The target is a thioredoxin-like fold domain-containing protein from the Bacteroidota/Chlorobiota group.

Target sequence: MKLELFYGITCPHCRVFKRLLKEVLPKYGGKFELKETLVSSPVGWIKSFKLGIHAVPVLLMNDEIIFRSLPTKEELINKLNERIIK

Starting binder sequence: SMLAKLKALARRLRRLLRFKGSSKLMRMLLTQALKNAEEVIRLVETGVDVEEEDAERVVSEGMEVVKDAEEEKARVSGGKPNN

Predicted starting complex, target first:
Amino acid sequence: MKLELFYGITCPHCRVFKRLLKEVLPKYGGKFELKETLVSSPVGWIKSFKLGIHAVPVLLMNDEIIFRSLPTKEELINKLNERIIK
Amino acid sequence: SMLAKLKALARRLRRLLRFKGSSKLMRMLLTQALKNAEEVIRLVETGVDVEEEDAERVVSEGMEVVKDAEEEKARVSGGKPNN
């Protein structure tokens, strides 16, 4: 499964989300591949524009937005567990 | 140094933006790459901590746009060079 985090350089919540993902994802034995997309980069800017992403952080799973802001650890784990079952 | 690489990238992007034969999409990409590089330069010069990984990403992605823009310019100006 593909995860994509849209983030910005001076975004405190984005730094927390990156740290949270690094803590949680190893528990899943590589079931999730994380890509980080910088929204100020040329490609990232166009992609965020096409997806209607106006504020960061945003987390996508398989091209679907699953969080539009920083979740709690419990919320992240619950969402990932829900998606593994499907 | 990373600041030197960012400033060199910004200079190349500015030169490419002066080429009037660029497509609209290419001009948008060049403009955004330049804004991205200039923002990081400004942050570093004002003492804001920027992670090395993020600065490296700005340089590498900006250079991809430079490469693509140079290839388009060669194609528009008389064909792609063979080497």
């Amino acid at each position: 499964m593909k995860l994509e985090l849209f983030y910005g350089i001076t975004c405190p919540h984005c730094r927390v989300f990156k740290r949270l993902l690094k803590e949680v994802l190893p528990k899943y034995g590589g079931k999730f591949e994380l890509k980080e997309t910088l929204v100020s980069s040329p490609v990232g800017w166009i992609k965020s524009f096409k997806l209607g992403i106006h504020a960061v952080p945003v987390l996508l799973m398989n091209d679907e937005i699953i969080f539009r802001s920083l979740p709690t650890k419990e919320e992240l784990i619950n969402k990932l567990n829900e998606r593994i079952i499907k | 140094s990373m600041l030197a690489k960012l400033k060199a990238l910004a200079r190349r992007l500015r030169r490419l933006l002066r080429f009037k034969g660029s497509s609209k999409l290419m001009r948008m990409l060049l403009t955004q790459a330049l804004k991205n590089a200039e923002e990081v330069i400004r942050l570093v010069e004002t003492g804001v901590d920027v992670e090395e990984e993020d600065a490296e990403r700005v340089v590498s992605e900006g250079m991809e746009v430079v490469k693509d823009a140079e290839e388009e310019k060669a194609r528009v100006s008389g064909g792609k060079p063979n080497n």

All structures and outcomes here are computed, so each ranking reflects a prediction rather than a laboratory measurement.

Round 1. In the binder's second helix, Val40 only grazes the target's Ile9. What happens when the replacement V40F puts an aromatic ring there?

Result: The variant ranks lower, and the model cannot place it reliably on the target. The ring may need more room than this position offers. The starting design remains the parent, the best design so far, on which each new round builds.

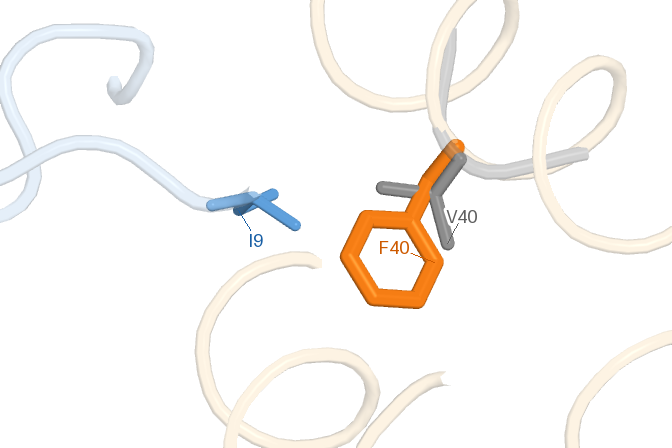
V40F laid onto the parent's pose, with the old side chain in gray, the new one in orange and the target's Ile9 in blue. Only one of the repeated predictions is pictured each time, with dashes for its possible hydrogen bonds; a bond that most other predictions lack is treated as absent in the text.

Round 2. In the same helix, Gln32 hydrogen-bonds to the backbone of target Ser40 and rests against Pro42 and Trp45, while binder Ala33 just reaches Pro42. How does the hydrophobic pair Q32L and A33I fare?

Result: It ranks lower, with no dependable binding arrangement. Leucine cannot make glutamine's hydrogen bond, and isoleucine may crowd the proline, but their effects cannot be separated here.

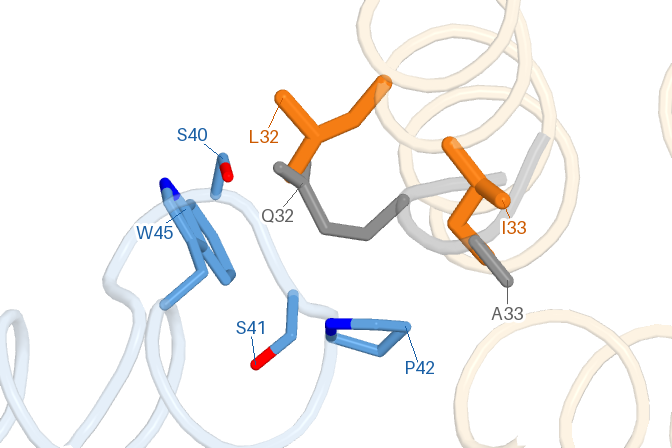
Q32L and A33I beside target Ser40, Ser41, Pro42 and Trp45.

Round 3. Leu25, also in the second helix, brushes target Ile46, as Ala33 does Pro42. What comes of combining L25I with A33F?

Result: The pair is predicted to diminish binding, and the binder's placement becomes uncertain. A ring may be too bulky at position 33, though isoleucine could contribute too.

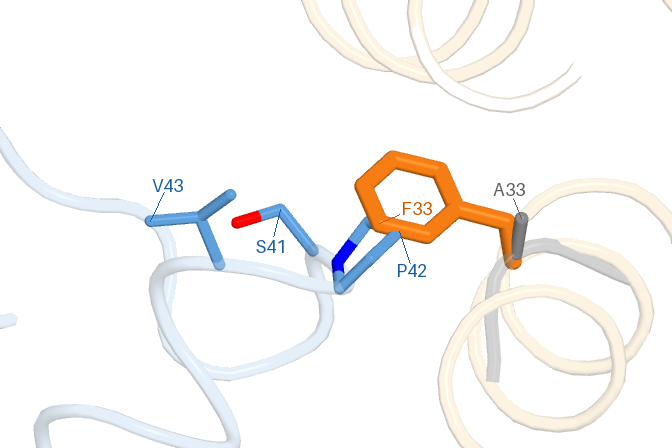
A33F laid onto the parent's pose, near target Ser41, Pro42 and Val43.

Round 4. The binder's Asn36, in the second helix, lies against target Ser40 and hydrogen-bonds to it. What does the longer, negatively charged side chain of N36E do?

Result: This design ranks far higher and becomes the parent. Binder Glu36 keeps the Ser40 contacts, and also packs against target Ser41 and hydrogen-bonds to its backbone. The extra reach probably brings the carboxylate, a good hydrogen-bond acceptor, up to a backbone NH in this loop.

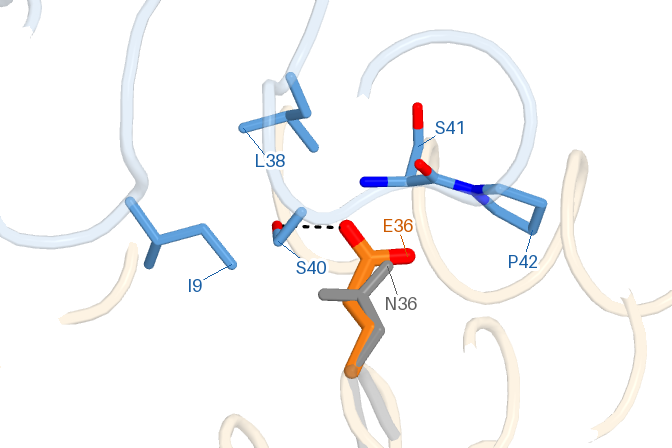
N36E with target Ile9, Leu38, Ser40, Ser41 and Pro42.

Round 5. Val48, in a binder loop, makes slight contact with target Thr10, and Ala55, in the third helix, has no lasting target contact. Where do V48F and A55K leave the design?

Result: It ranks higher, and both replacements are carried forward. Phe48 settles against Thr10, while Lys55 finds no steady partner on the target. The ring's broader surface is a plausible cause, but this round does not isolate it.

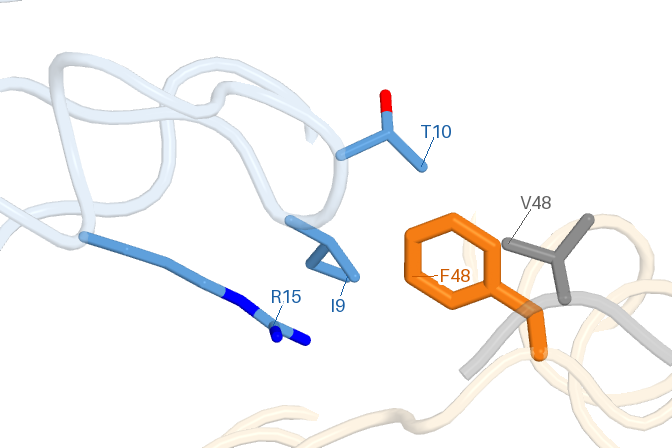
V48F near target Ile9, Thr10 and Arg15.

Round 6. Glu51 in the binder's loop forms a salt bridge with target Lys18, and Val58 in the third helix skims target Ile9 and Leu38. What follows from E51A with V58M?

Result: Predicted binding falls sharply, and no reliable complex emerges. Either the lost charge pair or methionine's extra length could be responsible.

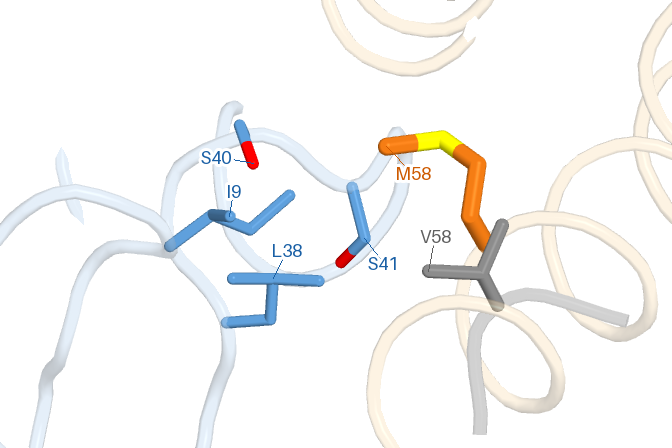
V58M with target Ile9, Leu38, Ser40 and Ser41.

Round 7. Arg57, in the binder's third helix, hydrogen-bonds to target Tyr7, packs against Leu38 and forms a salt bridge with the target's Glu36, while sitting near the like charge of Lys18. How does R57Y compare?

Result: The tyrosine version ranks higher and is the new parent. Tyr57 lies against target Thr37 and Leu38 and hydrogen-bonds to the Leu38 backbone. These contacts, perhaps with relief from repulsion by Lys18, seem to outweigh what arginine supplies.

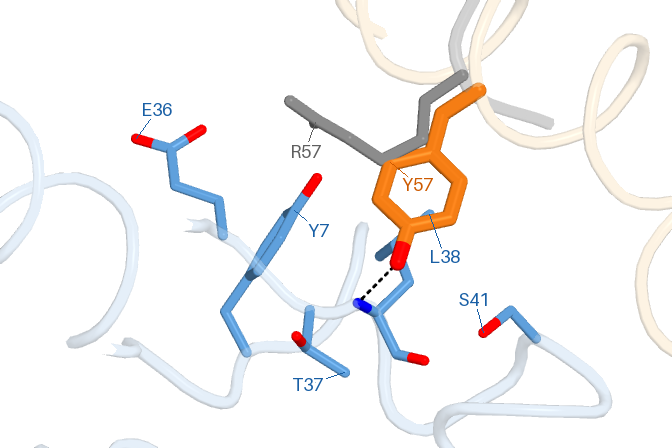
R57Y among target Tyr7, Glu36, Thr37, Leu38 and Ser41.

Round 8. Binder Glu36 packs against target Ser40 and Ser41, hydrogen-bonding to the first and to the backbone of the second. What is the effect of E36H?

Result: It ranks far lower, so glutamate stays. His36 touches both serines, keeps the Ser40 hydrogen bond and even reaches target Leu38, but lacks the bond to the Ser41 backbone. Asparagine lacks it too, which suggests that this bond matters more than added packing.

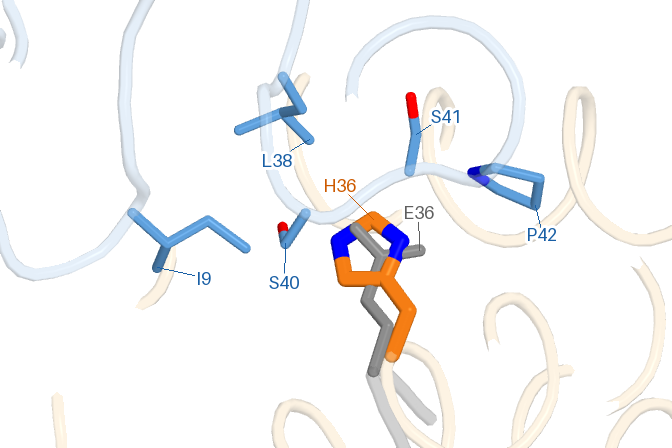
E36H beside target Ile9, Leu38, Ser40, Ser41 and Pro42.

Round 9. Binder Val58 lightly touches target Ile9 and Leu38. What does V58M do on its own?

Result: It is predicted to diminish binding greatly, leaving the binder without a settled position. This replacement could thus suffice to explain round 6. A light contact need not mean there is space for a longer side chain.

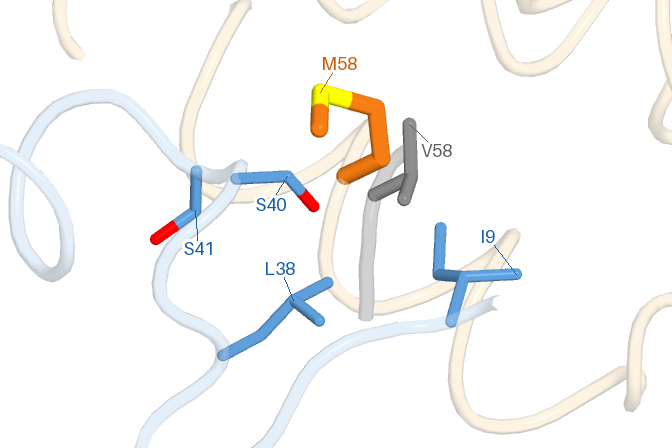
V58M near target Ile9, Leu38, Ser40 and Ser41.

Round 10. Binder Tyr57 covers target Thr37 and Leu38 and bonds to the latter's backbone. How does the aliphatic side chain of Y57I perform?

Result: The design ranks far lower. Ile57 makes only glancing contact with target Tyr7 and Leu38. It has no hydroxyl for hydrogen bonding and is probably too short to lie along the target's strand.

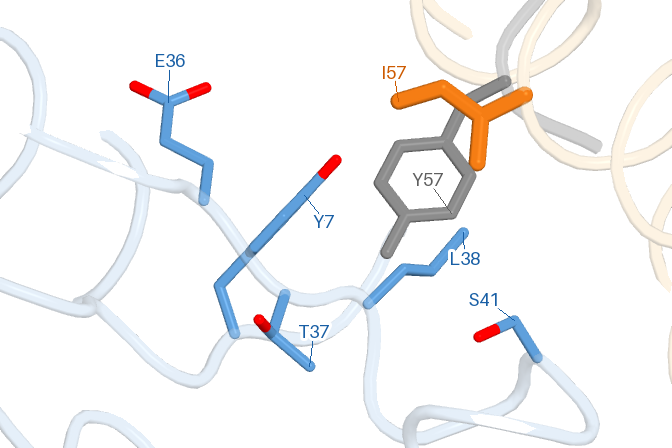
Y57I with target Tyr7, Glu36, Thr37, Leu38 and Ser41.

Round 11. Phe48 in the binder's loop leans on target Thr10. What if F48S makes it small and polar?

Result: A large drop in binding is predicted. Ser48 has no steady target contact, and although binder Asp49 gains a salt bridge with target Arg15, binder Glu51 loses its bridge with Lys18. Since Lys55 is still present, this supports a role for the ring, perhaps in positioning the loop.

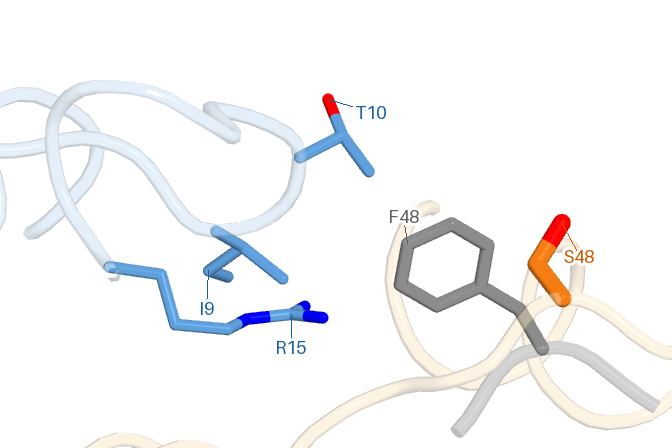
F48S beside target Ile9, Thr10 and Arg15.

Round 12. Leu43, in the binder's second helix, also packs against target Thr10. How does the design respond to L43V?

Result: It ranks lower. Val43 scarcely reaches Thr10, so leucine's extra length appears to be what sustains the contact.

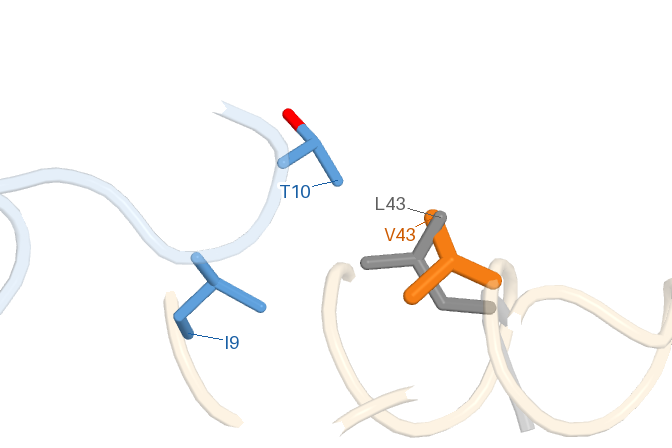
L43V with target Ile9 and Thr10.

Round 13. The parent still has Tyr57, packed against target Thr37 and Leu38 and bonded to the Leu38 backbone. Where does Y57V rank?

Result: Far lower. Val57 retains packing against Leu38 but gives up Thr37 and the hydrogen bond. Together with the isoleucine variant, this suggests that hydrophobicity alone cannot stand in for tyrosine's reach and hydroxyl.

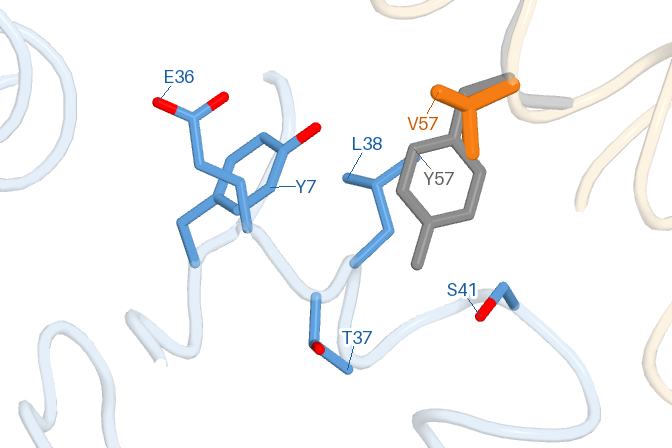
Y57V among target Tyr7, Glu36, Thr37, Leu38 and Ser41.

Round 14. Asp49, in the binder's loop, uses its backbone to hydrogen-bond to target Arg15. What does changing its side chain with D49Y bring?

Result: Binding is predicted to diminish steeply. Tyr49 holds no steady target contact, and farther away binder Glu61 loses its hydrogen bond to target Ser41. Aspartate may support the loop's shape, though the contacts do not explain the distant loss.

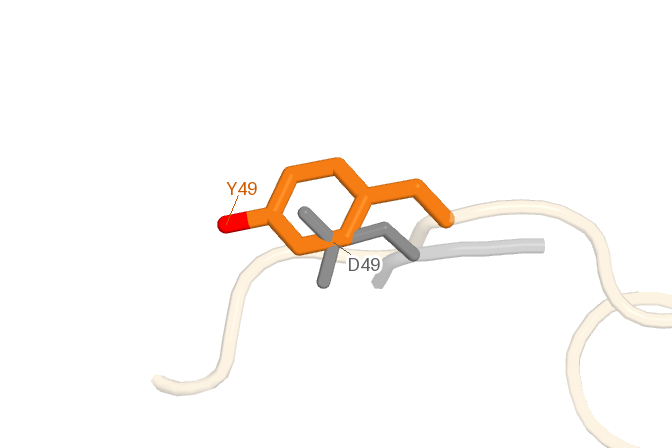
D49Y, with no target residue close enough to be drawn.

Round 15. In the binder's third helix, Asp54 packs against and hydrogen-bonds to target Tyr7 and forms a salt bridge with Lys18. What should we expect from D54F?

Result: The variant ranks far lower and cannot be placed with confidence. Phenylalanine can supply neither polar interaction, and its bulk may add to the cost.

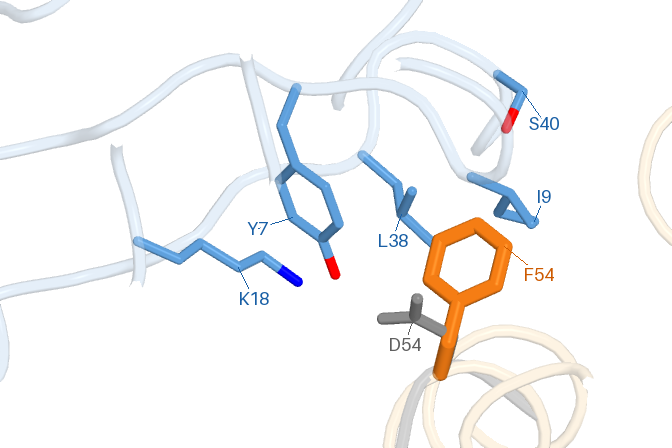
D54F laid onto the parent's pose, with target Tyr7, Ile9, Lys18, Leu38 and Ser40.

Round 16. In the current parent, binder Ala33 sits against target Pro42. How does A33I fare alone?

Result: It ranks far lower, with no trustworthy arrangement of the complex. Alanine's small methyl group probably lets the helix approach the proline more closely than a larger side chain would allow.

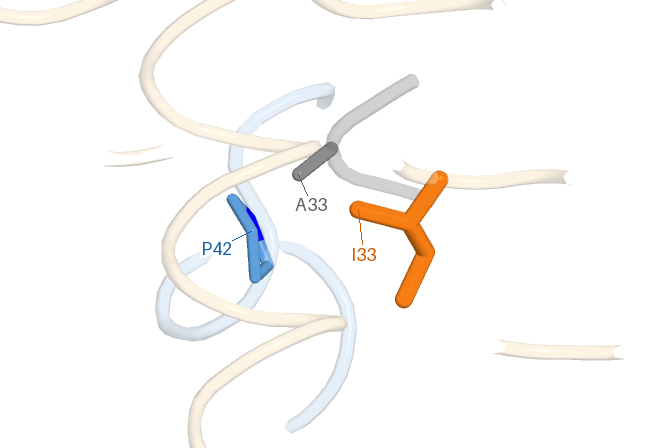
A33I laid onto the parent's pose, next to target Pro42.

Round 17. On the binder's third helix, Glu53 lies near the like charge of target Glu36, while Glu61 hydrogen-bonds to target Ser41 and packs against Val43. What do E53D and E61L do together?

Result: They are predicted to diminish binding greatly. Asp53 has no lasting target contact, Leu61 only brushes Ser41, and binder Tyr57 loses its Thr37 packing and its bond to the Leu38 backbone. These losses may outweigh any eased repulsion, but neither replacement can be singled out.

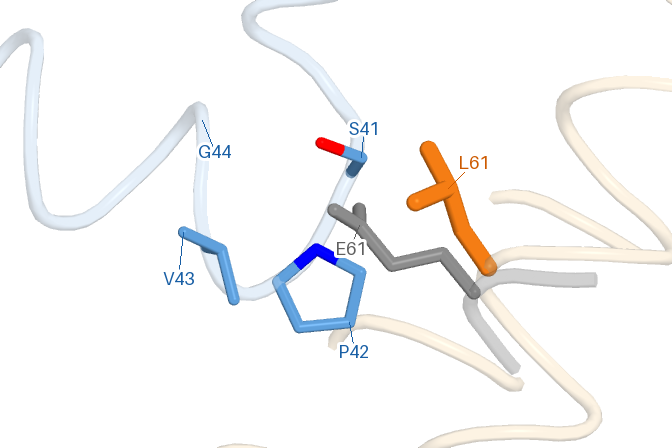
E61L near target Ser41, Pro42, Val43 and Gly44.

Round 18. Binder Glu51 pairs with target Lys18, and binder Glu61 engages target Ser41 and Val43. What happens with E51K and E61G?

Result: The pair ranks far lower, and the modelled placement is unreliable. Lysine could repel Lys18, while glycine removes the side chain at 61 and may loosen the helix. Either or both could matter.

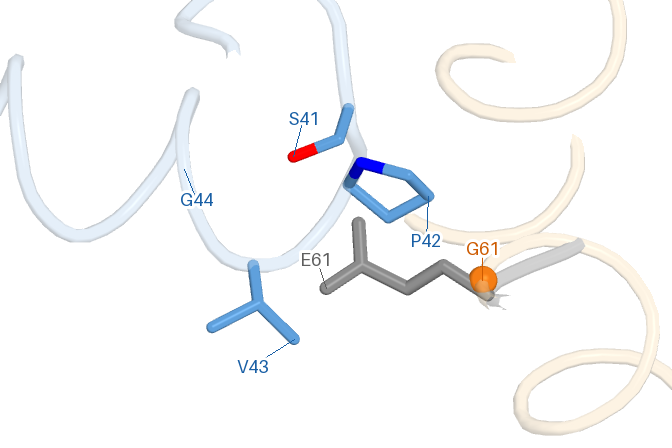
E61G laid onto the parent's pose, beside target Ser41, Pro42, Val43 and Gly44.

Round 19. In the binder's second helix, Leu29 rests on target Pro42 and Ile46, and Ala33 on Pro42. How do the larger side chains of L29F and A33M compare?

Result: This variant ranks far lower, with no clear position on the target, and the parent is kept. Crowding around Pro42 would fit every variant that enlarges Ala33, although the share due to Phe29 is unknown.

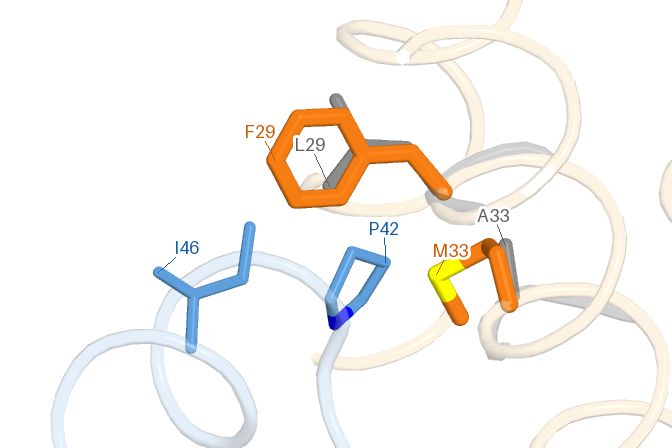
L29F and A33M laid onto the parent's pose, with target Pro42 and Ile46.

The best design overall comes from round 7 and carries N36E, V48F, A55K and R57Y. It ranks far higher than the start, and its interface is predicted with confidence.

Final binder sequence: SMLAKLKALARRLRRLLRFKGSSKLMRMLLTQALKEAEEVIRLVETGFDVEEEDKEYVVSEGMEVVKDAEEEKARVSGGKPNN

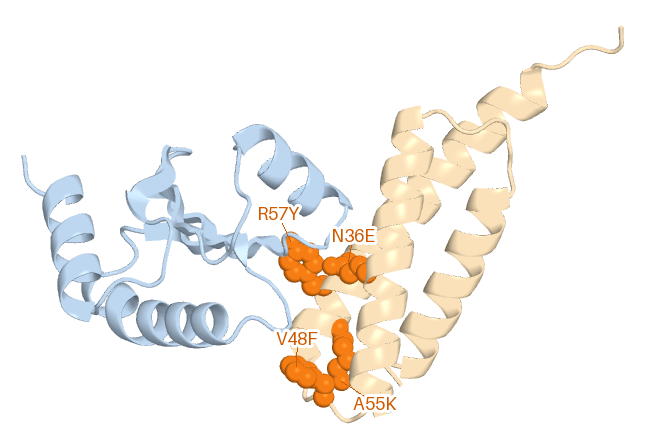
The whole final complex, with the target in pale blue, the binder in pale orange and the side chains that differ from the start as orange spheres.

What, then, does this target want from a binder? The predictions favor side chains that reach its backbone and hydrogen-bond there while packing alongside: glutamate at binder position 36 for the Ser40 and Ser41 loop, and tyrosine at 57 for the Thr37 and Leu38 strand. They also favor sizeable hydrophobic residues, Leu43 and Phe48, against target Thr10.

Around these, the modelled interface keeps binder Met28, Leu29, Gln32, a small Ala33 and Val65 on the patch formed by target Pro42, Trp45 and Ile46. The binder's acidic Glu51 and Asp54 face target Lys18, its Glu61 bonds to target Ser41, and its Asp49 backbone meets target Arg15. Of these supporting positions, only 33, 49 and 54 are tested singly.

The predictions argue against adding bulk at binder positions 33, 40 and 58, shortening the side chains at 43, 48 and 57, putting histidine at 36, or trading the aspartates at 49 and 54 for aromatic rings.